Nanobody designs against endoribonuclease YbeY from the PVC group

Target sequence: MKIQLHNPQTKHPLNLPAIQQLATWLGAHIQSLQQPWGEITLLLTDDSGITHYNQQYFAKNQPTDVISFRHDPIPGEPNQLTGDLIINIQRAHQEGTQRGDRDFELAFYIAHGFDHLNGATDETPQKRNAMHRREKKWLQQANELNLTTQLFQSEH

Starting nanobody, numbered sequentially along the chain: QVQLVESGGGLVQAGGSLRLSCAASGRTVSSTNSGWFRQAPGKERDIVAAIRSLTGRTYYADSVKGRFTISRDNAKNTVYLQMNSLKPEDTAVYYCNAEYYEPPGTGSYKSWGQGTQVTVSS

Folding the sequences together gives this model.
């Protein structure tokens, strides 16, 4: 599995190697022999950037935290899924500051994106709760491996 | 559901060019993934080209690489296939396909056009 990071936002300095490590570890949790993943692109953006995509693809003129697109394999290429995650760094920083852990908030956005790529949906309270329980378990394990820290660069 | 409408097919001599269009009627949102497929008589439908909306990444079947170009116009919700250096082997019904997402937390769905005939004479 290949994880591609694109970081067009400039509001908050990021530790891209740390984000790469976390995303790679989370990607291993959705990898399957029956439907393997080839490439996942993470687009790290802000409120303005994600609002543009939210309007383009969903006709919603408002920011959100994460947008996920899952793509079936293309015939003639390796039989592998591909996907896109659009992550709102500005919101993760803002909400994480209010909750006392910016790195964990960003890690949660990323985990939530991977859970959707894996086929999870949250259109009912039961499905939403199931997603949150699985994602919390993943992040507890990732935290024990120090994968959920220092995702933002220090600001001094 | 979204209705996709192909246009631009027709009869052309070998070595000629055609530009196919696939327009989504009644939709104001973009597809996330679009493609062109073709089906010759007695054969299965084969992929010709695909494009990812977000990244602009393209795929081409080996038989059309260097001759065909897929592109999209987000403002018009239209996907194009520019076909150059056409060969009799390119004769087929050409179909467009596009993938759309429901609002957050839902899966995607695919729509197919009805097809447009391309005939290349020698």
């Amino acid at each position: 599995m290949k994880i591609q990071l694109h970081n067009p936002q400039t509001k908050h300095p990021l530790n891209l190697p740390a984000i790469q490590q976390l995303a790679t570890w989370l990607g291993a949790h959705i990898q399957s022999l029956q439907q393997p993943w080839g490439e996942i692109t993470l687009l790290l953006t802000d409120d303005s950037g994600i609002t543009h995509y939210n309007q383009q693809y969903f006709a919603k003129n408002q920011p959100t935290d994460v947008i996920s697109f899952r793509h079936d394999p293309i015939p003639g290429e390796p039989n592998q899924l591909t996907g896109d995650l659009i992550i709102n760094i500005q919101r993760a920083h803002q909400e994480g500051t209010q909750r006392g852990d910016r790195d964990f908030e960003l890690a949660f956005y990323i985990a939530h994106g991977f859970d959707h790529l894996n086929g999870a949906t949250d259109e009912t309270p039961q499905k939403r709760n199931a997603m949150h329980r699985r994602e919390k378990k993943w992040l507890q394990q990732a935290n024990e491996l120090n994968l959920t820290t220092q995702l933002f660069q220090s600001e001094h | 559901q979204v209705q996709l409408v192909e246009s631009g097919g027709g009869l052309v001599q070998a070595g000629g060019s055609l530009r196919l269009s696939c327009a989504a009627s009644g939709r104001t949102v973009s597809s996330t993934n679009s493609g062109w497929f073709r089906q010759a008589p007695g054969k299965e439908r084969d992929i010709v080209a695909a494009i990812r909306s977000l990244t602009g990444r393209t795929y081409y079947a080996d038989s059309v690489k260097g001759r065909f170009t897929i592109s999209r116009d987000n403002a018009k919700n239209t996907v194009y296939l520019q076909m150059n250096s056409l060969k009799p082997e390119d004769t087929a019904v050409y179909y467009c396909n596009a993938e759309y997402y429901e609002p957050p937390g839902t899966g995607s769905y695919k729509s197919w056009g009805q097809g447009t005939q391309v005939t290349v004479s020698s």

All structures and changes in binding described here were computed from modelled interfaces, not measured.

Mutant 1 applied N33→T + L54→P + T106→Q to the starting nanobody. L54, in CDR2, had rested on target Y53, D84 and I86, while N33 and T106 grazed target H71 and T121, respectively. The modelled interaction got stronger, and this became the current lead. P54 added contacts with target Y57 and F69, T33 reached target I74, and Q106 made no lasting contact. Broader nonpolar packing may have helped, though no edit was isolated.

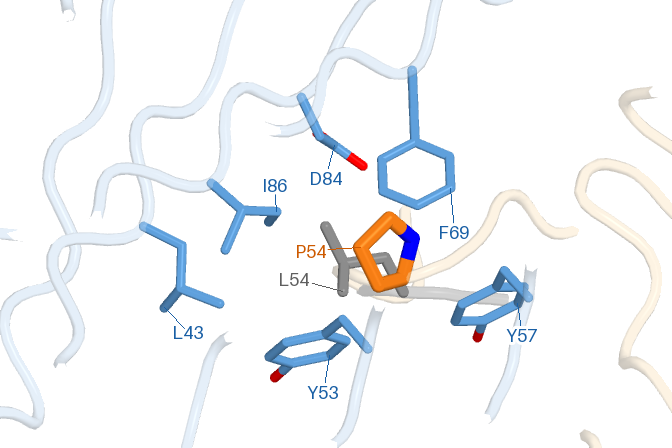
L54→P beside target Y53, Y57, F69, D84 and I86, with the old side chain gray, the new one orange and target residues blue. Each close-up shows one of several predicted models, with close polar atoms joined by dashes; some don't hold up in repeat predictions, and the text doesn't count them.

Mutant 2 carried R57→K. This CDR2 arginine had formed salt bridges with target E39 and D84 and a hydrogen bond with T41. The edit was predicted to diminish binding. Lysine kept the D84 and T41 bonds but lost the bridge to E39, probably because its compact charged tip cannot span two acids as arginine's can.

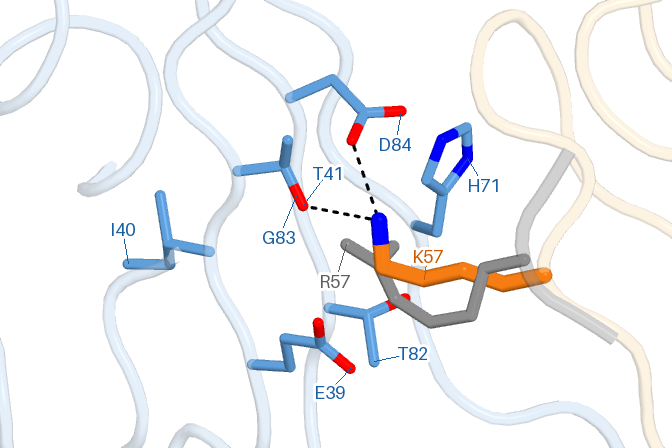
R57→K near target E39, T41, T82 and D84.

Mutant 3 combined S31→A + P54→L + Q106→V. P54 had lain against target Y53, Y57, F69, D84 and I86, S31 had brushed target Y57, and Q106 had no stable partner. Predicted affinity was essentially unchanged, so the current lead stayed. Leucine gave up F69 but made a backbone hydrogen bond to target Y57, perhaps an even trade.

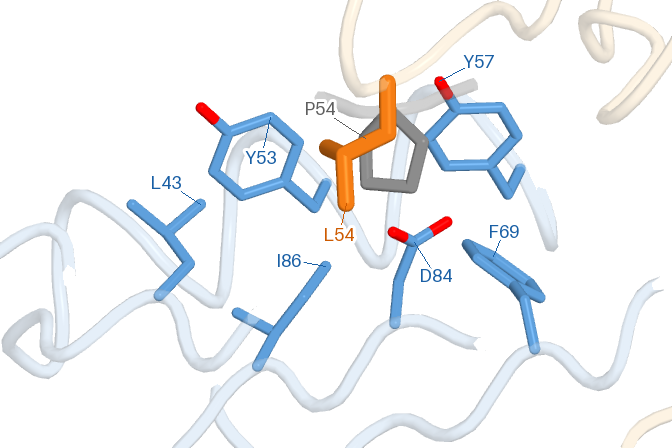
P54→L among target L43, Y53, Y57, F69, D84 and I86.

Mutant 4 combined S31→A + P54→L + E102→V + P103→G. The first two sites had the contacts just described; in CDR3, P103 had leaned on target F58 and E102 had no regular contact. This was a better predicted binder and became the current lead. L54 met target Y53, F69 and D84, V102 skimmed target F58, and G103 lost its contact. Because mutant 3 shared the first two edits, the CDR3 pair seemed the likelier cause, possibly through added flexibility or the removed charge.

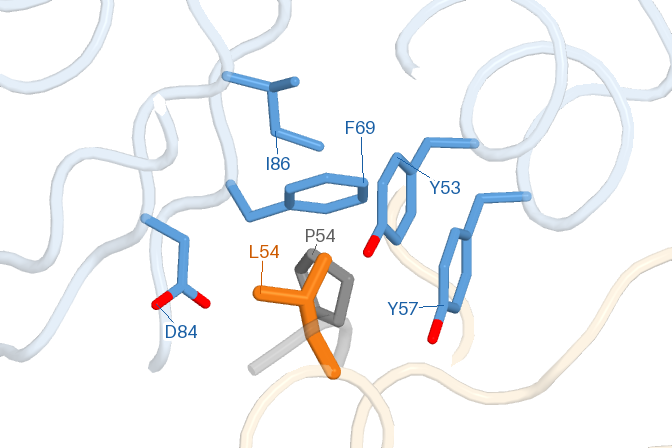
P54→L against target Y53, Y57, F69, D84 and I86.

Mutant 5 carried T32→V + T55→S + G105→S + Y109→E. T32, in CDR1, had sat against target Y57 and F69. T55 had grazed target D84, G105 had grazed target G119 and T121, and Y109 had no steady partner. The predicted effect was strongly negative. V32 kept both contacts and S105 hydrogen-bonded to target S68, but binder R52 lost its bond to target T82 and binder Y101 left target R70. These indirect losses may have outweighed the gain.

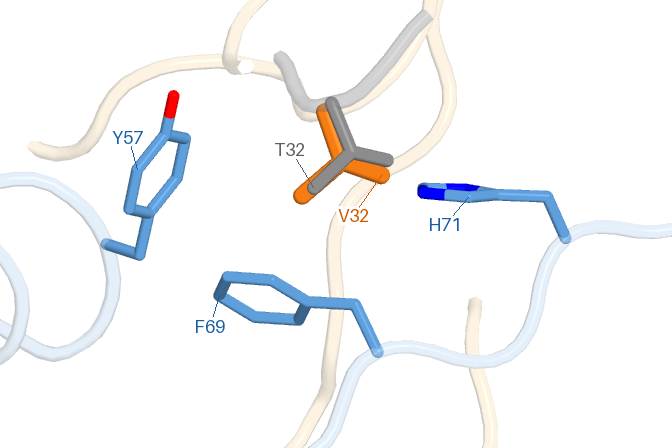
T32→V beside target Y57, F69 and H71.

Mutant 6 carried S30→A. This CDR1 serine had touched target Q56 and Y57, hydrogen-bonding to Q56 through both backbone and side chain. Predicted affinity decreased. Alanine retained the packing and the backbone bond, so the missing hydroxyl bond was the likely cost.

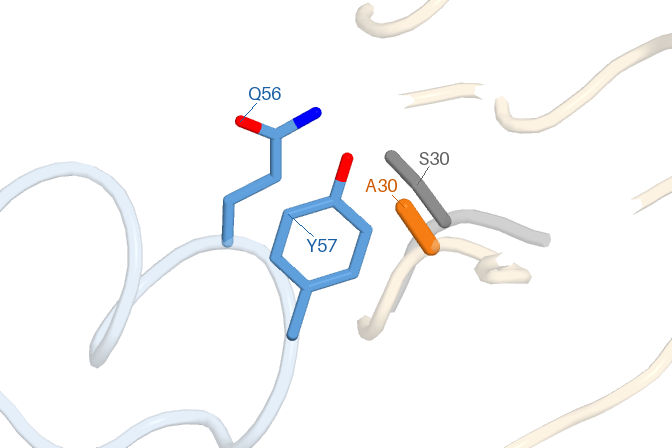
S30→A next to target Q56 and Y57.

Mutant 7 combined T32→W + V102→T + P104→D. T32 had contacted target Y57 and F69, V102 had skimmed target F58, and P104 had rested on target H116. The modelled interaction got much weaker, and no reliable pose emerged. Tryptophan may have been too large, or aspartate a poor substitute for the proline ring.

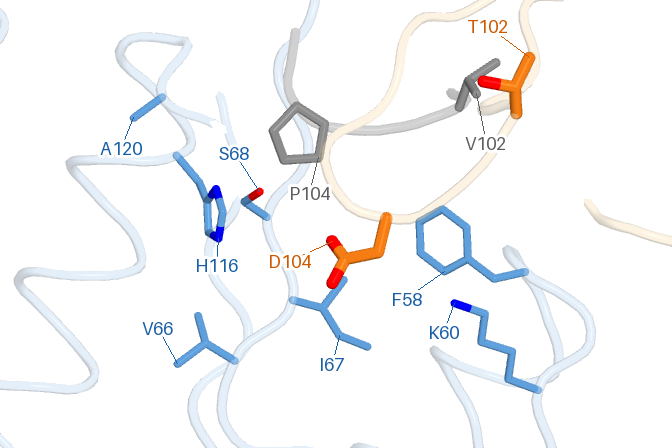
P104→D + V102→T laid onto the earlier design's pose, near target F58, K60, S68 and H116.

Mutant 8 carried A31→V + S53→G + L54→F + Y59→R. A31 had brushed target Y57, to which S53 hydrogen-bonded. L54 had touched target Y53, F69 and D84, and binder Y59 had covered target loop residues I74, G76 and E77. It was a far poorer predicted binder, and its placement was uncertain. Altering three CDR2 contacts together plausibly removed too much support.

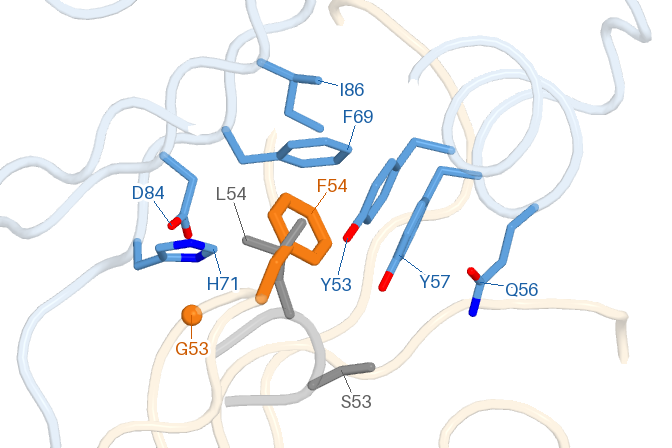
L54→F + S53→G with target Y53, Y57, F69, H71, D84 and I86.

Mutant 9 combined A31→S + T55→S + V102→T + Y109→E. The first three residues had only grazed target Y57, D84 and F58, respectively, and Y109 had no lasting contact. The predicted effect was negative. As in mutant 5, binder R52 lost its bond to target T82 and binder Y101 its packing on target R70, although Y101 gained a bond to that residue's backbone. Both mutants shared T55→S and Y109→E, so either might have shifted the loops.

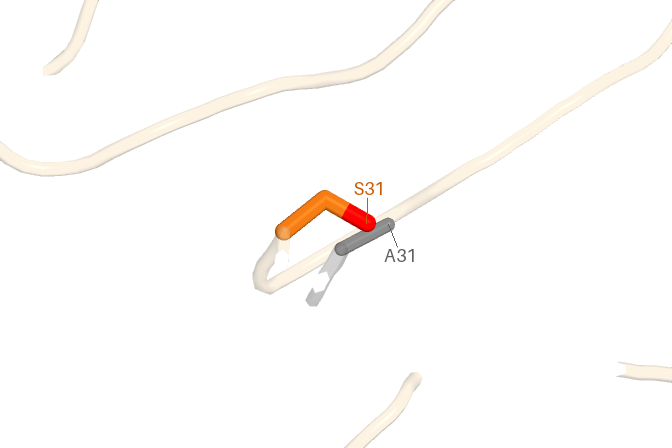
A31→S, with no target residue close enough to draw.

Mutant 10 carried Y109→E alone, at a CDR3 site with no steady target contact. The edit was predicted to boost binding, and this became the current lead. E109 made no stable contact either, but binder E99 no longer sat near the like-charged target D72. Relief of that repulsion was a possible indirect cause. The result also pointed to the other edits as the trouble in mutants 5 and 9.

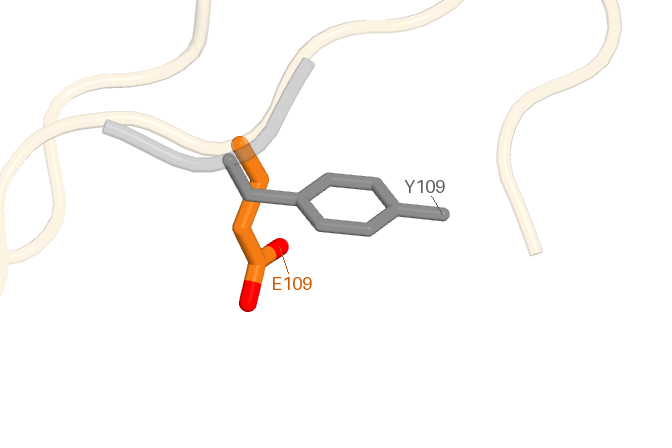
Y109→E, with no target residue near enough to show.

Mutant 11 carried R52→Q. This CDR2 arginine had lain along target H71 and I74 and hydrogen-bonded to T82 and the D72 backbone. Predicted affinity decreased sharply, leaving no trustworthy pose. The shorter, neutral glutamine probably could not serve all these partners.

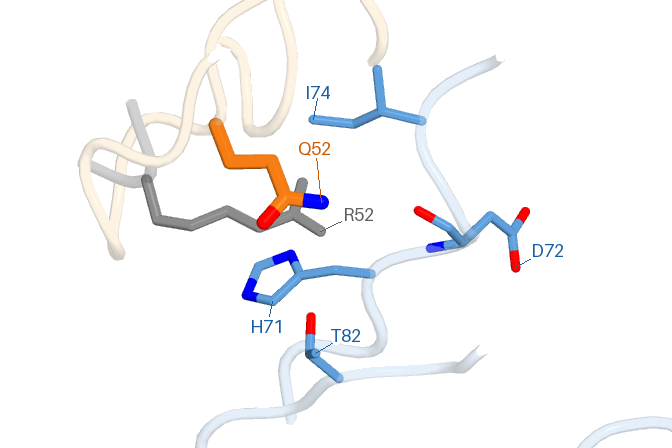
R52→Q near target H71, D72, I74 and T82.

Mutant 12 carried V102→R, where valine had only skimmed target F58. Predicted binding held about level, and the current lead was retained. Arginine touched F58 just as lightly, suggesting a tolerant position at the rim.

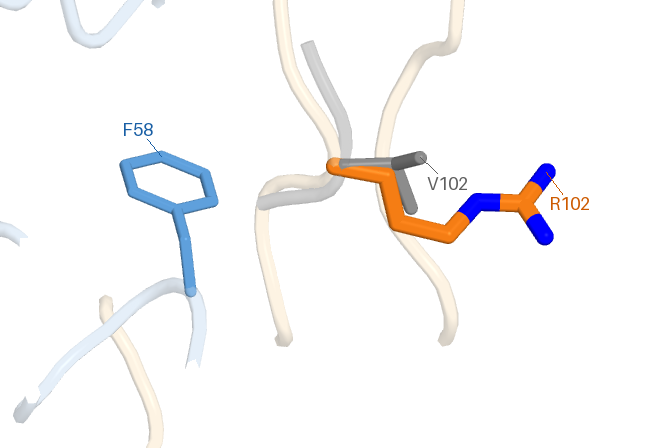
V102→R beside target F58.

Mutant 13 combined S30→N + R52→S + Y59→I. S30 had bonded to target Q56, R52 to target D72 and T82, and Y59 had covered target I74, G76 and E77. The edits were predicted to diminish binding greatly, and the complex could not be modelled with confidence. Given mutant 11, losing the arginine may have been enough.

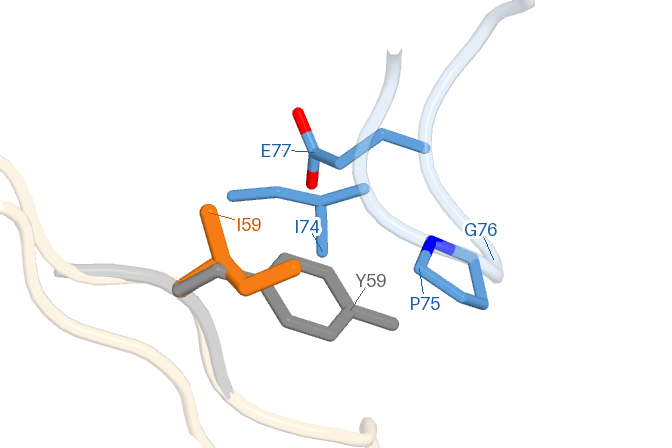
Y59→I laid onto the earlier design's pose, by target I74, P75, G76 and E77.

Mutant 14 carried V29→T + S30→R + R52→K + Y101→E. V29 had touched target Y57, F58 and A59, and Y101 target F58, F69 and R70; S30 and R52 had their bonds to target Q56, D72 and T82. The modelled interaction got far weaker. T29 and R30 preserved the old contacts, but K52 kept only target T82 and E101 lost target R70. Positive charge alone seemed insufficient at position 52, and an acid probably suited the aromatic patch poorly.

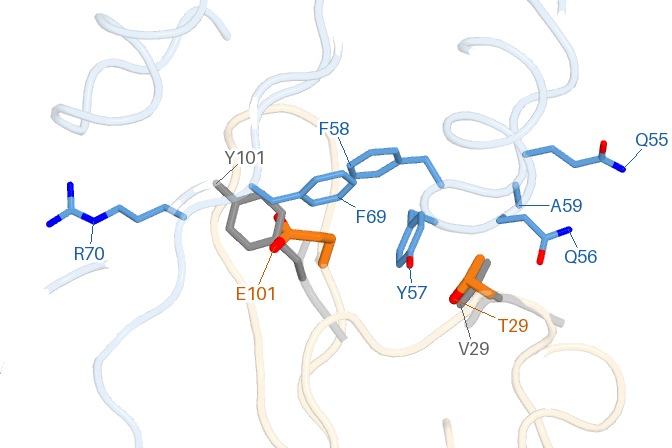
V29→T + Y101→E with target Y57, F58, A59, F69 and R70.

Mutant 15 combined S30→R + R52→K + S53→K + Y101→D. The three polar residues had hydrogen-bonded to target Q56, D72, T82 and Y57, while Y101 had lain on target F58, F69 and R70. The predicted effect was heavily negative, with no dependable pose. The likely problems of mutant 14 recurred, and lysine may have crowded position 53.

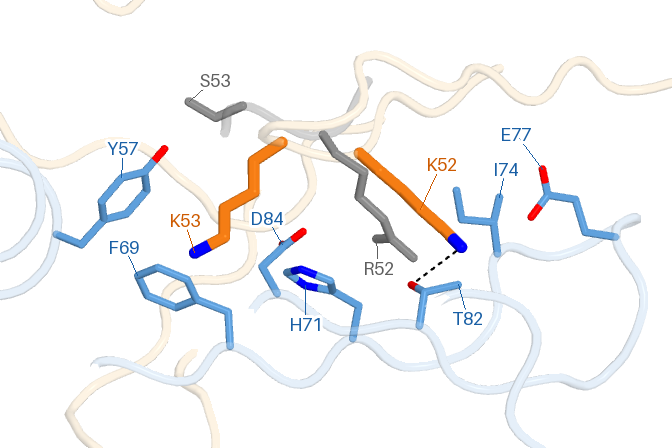
R52→K + S53→K near target Y57, H71, I74, T82 and D84.

Mutant 16 carried S30→V + T32→W + L54→A + K110→R. S30 had bonded to target Q56, T32 had touched target Y57 and F69, and K110 had grazed target D72. L54 had nestled among target L43, Y53, F69, D84 and I86. This was a much poorer predicted binder whose position remained unresolved. Valine lacks the serine hydroxyl, tryptophan adds bulk and alanine would underfill the leucine site; any could have contributed.

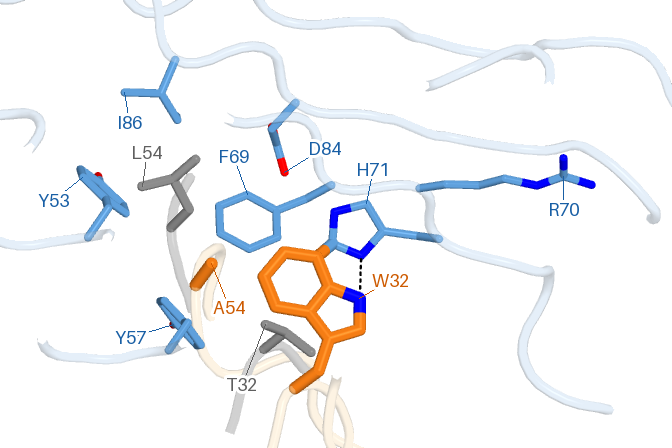
T32→W + L54→A among target Y53, Y57, F69, D84 and I86.

Mutant 17 carried S53→G. The serine had both touched and hydrogen-bonded to target Y57. Predicted affinity decreased steeply. Glycine lost Y57 and only brushed target H71 and D84, while framework contacts shifted along the target's I74–E77 loop. The serine probably helped hold CDR2 in place, which could also explain mutant 8.

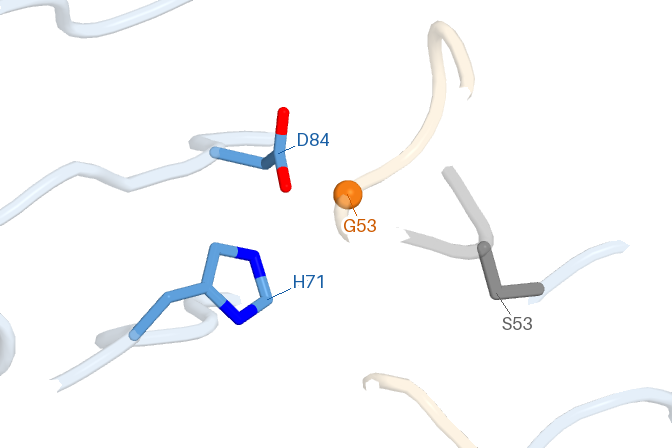
S53→G near target H71 and D84, with the old binder laid onto the new pose.

Mutant 18 combined T32→Y + A50→I + L54→V. T32 had contacted target Y57 and F69, A50 target I74, and L54 the patch around target L43, Y53 and I86. The modelled interaction got much weaker. Y32 added target H71 and I50 kept I74, but V54 lost target L43, I86 and the backbone bond to Y57, and binder Y101 left target R70. Crowding from the larger residues or valine's shorter reach may have been responsible.

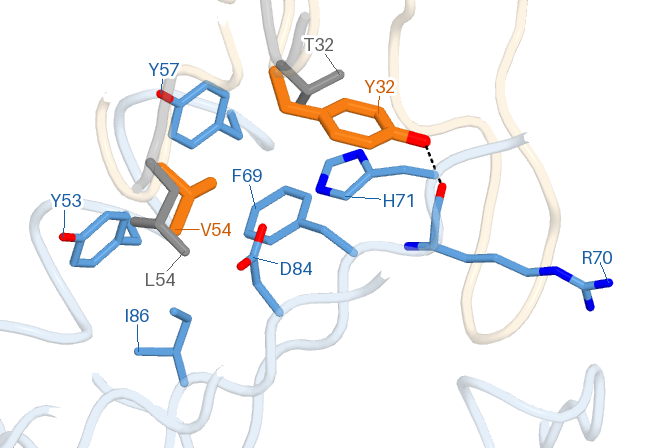
L54→V + T32→Y with target Y53, Y57, F69, R70, H71 and I86.

The best design overall was mutant 10, a far better predicted binder than the start, with a confidently modelled interface. It carried S31→A + N33→T + E102→V + P103→G + T106→Q + Y109→E, with leucine restored at position 54.

Final sequence: QVQLVESGGGLVQAGGSLRLSCAASGRTVSATTSGWFRQAPGKERDIVAAIRSLTGRTYYADSVKGRFTISRDNAKNTVYLQMNSLKPEDTAVYYCNAEYYVGPGQGSEKSWGQGTQVTVSS

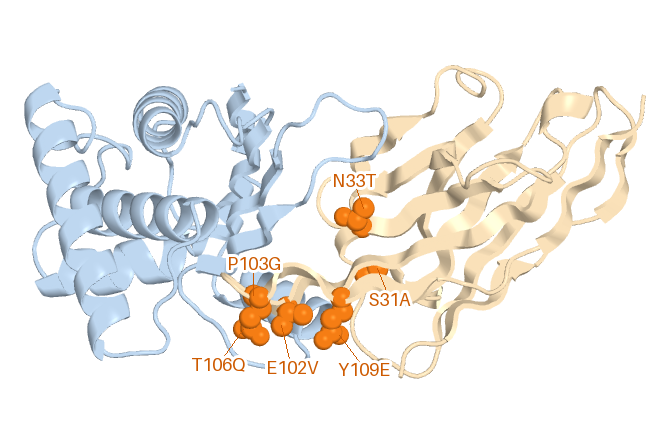
The final complex, with the target pale blue, the binder pale orange and side chains that differ from the start as orange spheres.

The predictions favored keeping the polar anchors of CDR1 and CDR2. Single edits supported binder S30 for its hydroxyl bond to target Q56, and binder S53 for its bond to target Y57. They also supported two arginines: binder R52 against target H71, D72, I74 and T82, and binder R57 at target E39 and D84.

Less directly, they favored nonpolar cover for the target's aromatic surface: binder V29 on target Y57 and F58, leucine or proline at 54 near target Y53 and I86, and binder Y101 on target F58 and F69. Binder Y59 covered the target's I74–E77 loop. Predicted gains came with edits largely outside these anchors, and only glutamate at 109 was shown to help alone.

The predictions argued against replacing either arginine, even with lysine, or removing either serine hydroxyl. Large aromatics at binder position 32, acids at 101 and smaller residues such as alanine or valine at 54 also looked unfavorable, though each was tried only alongside other edits.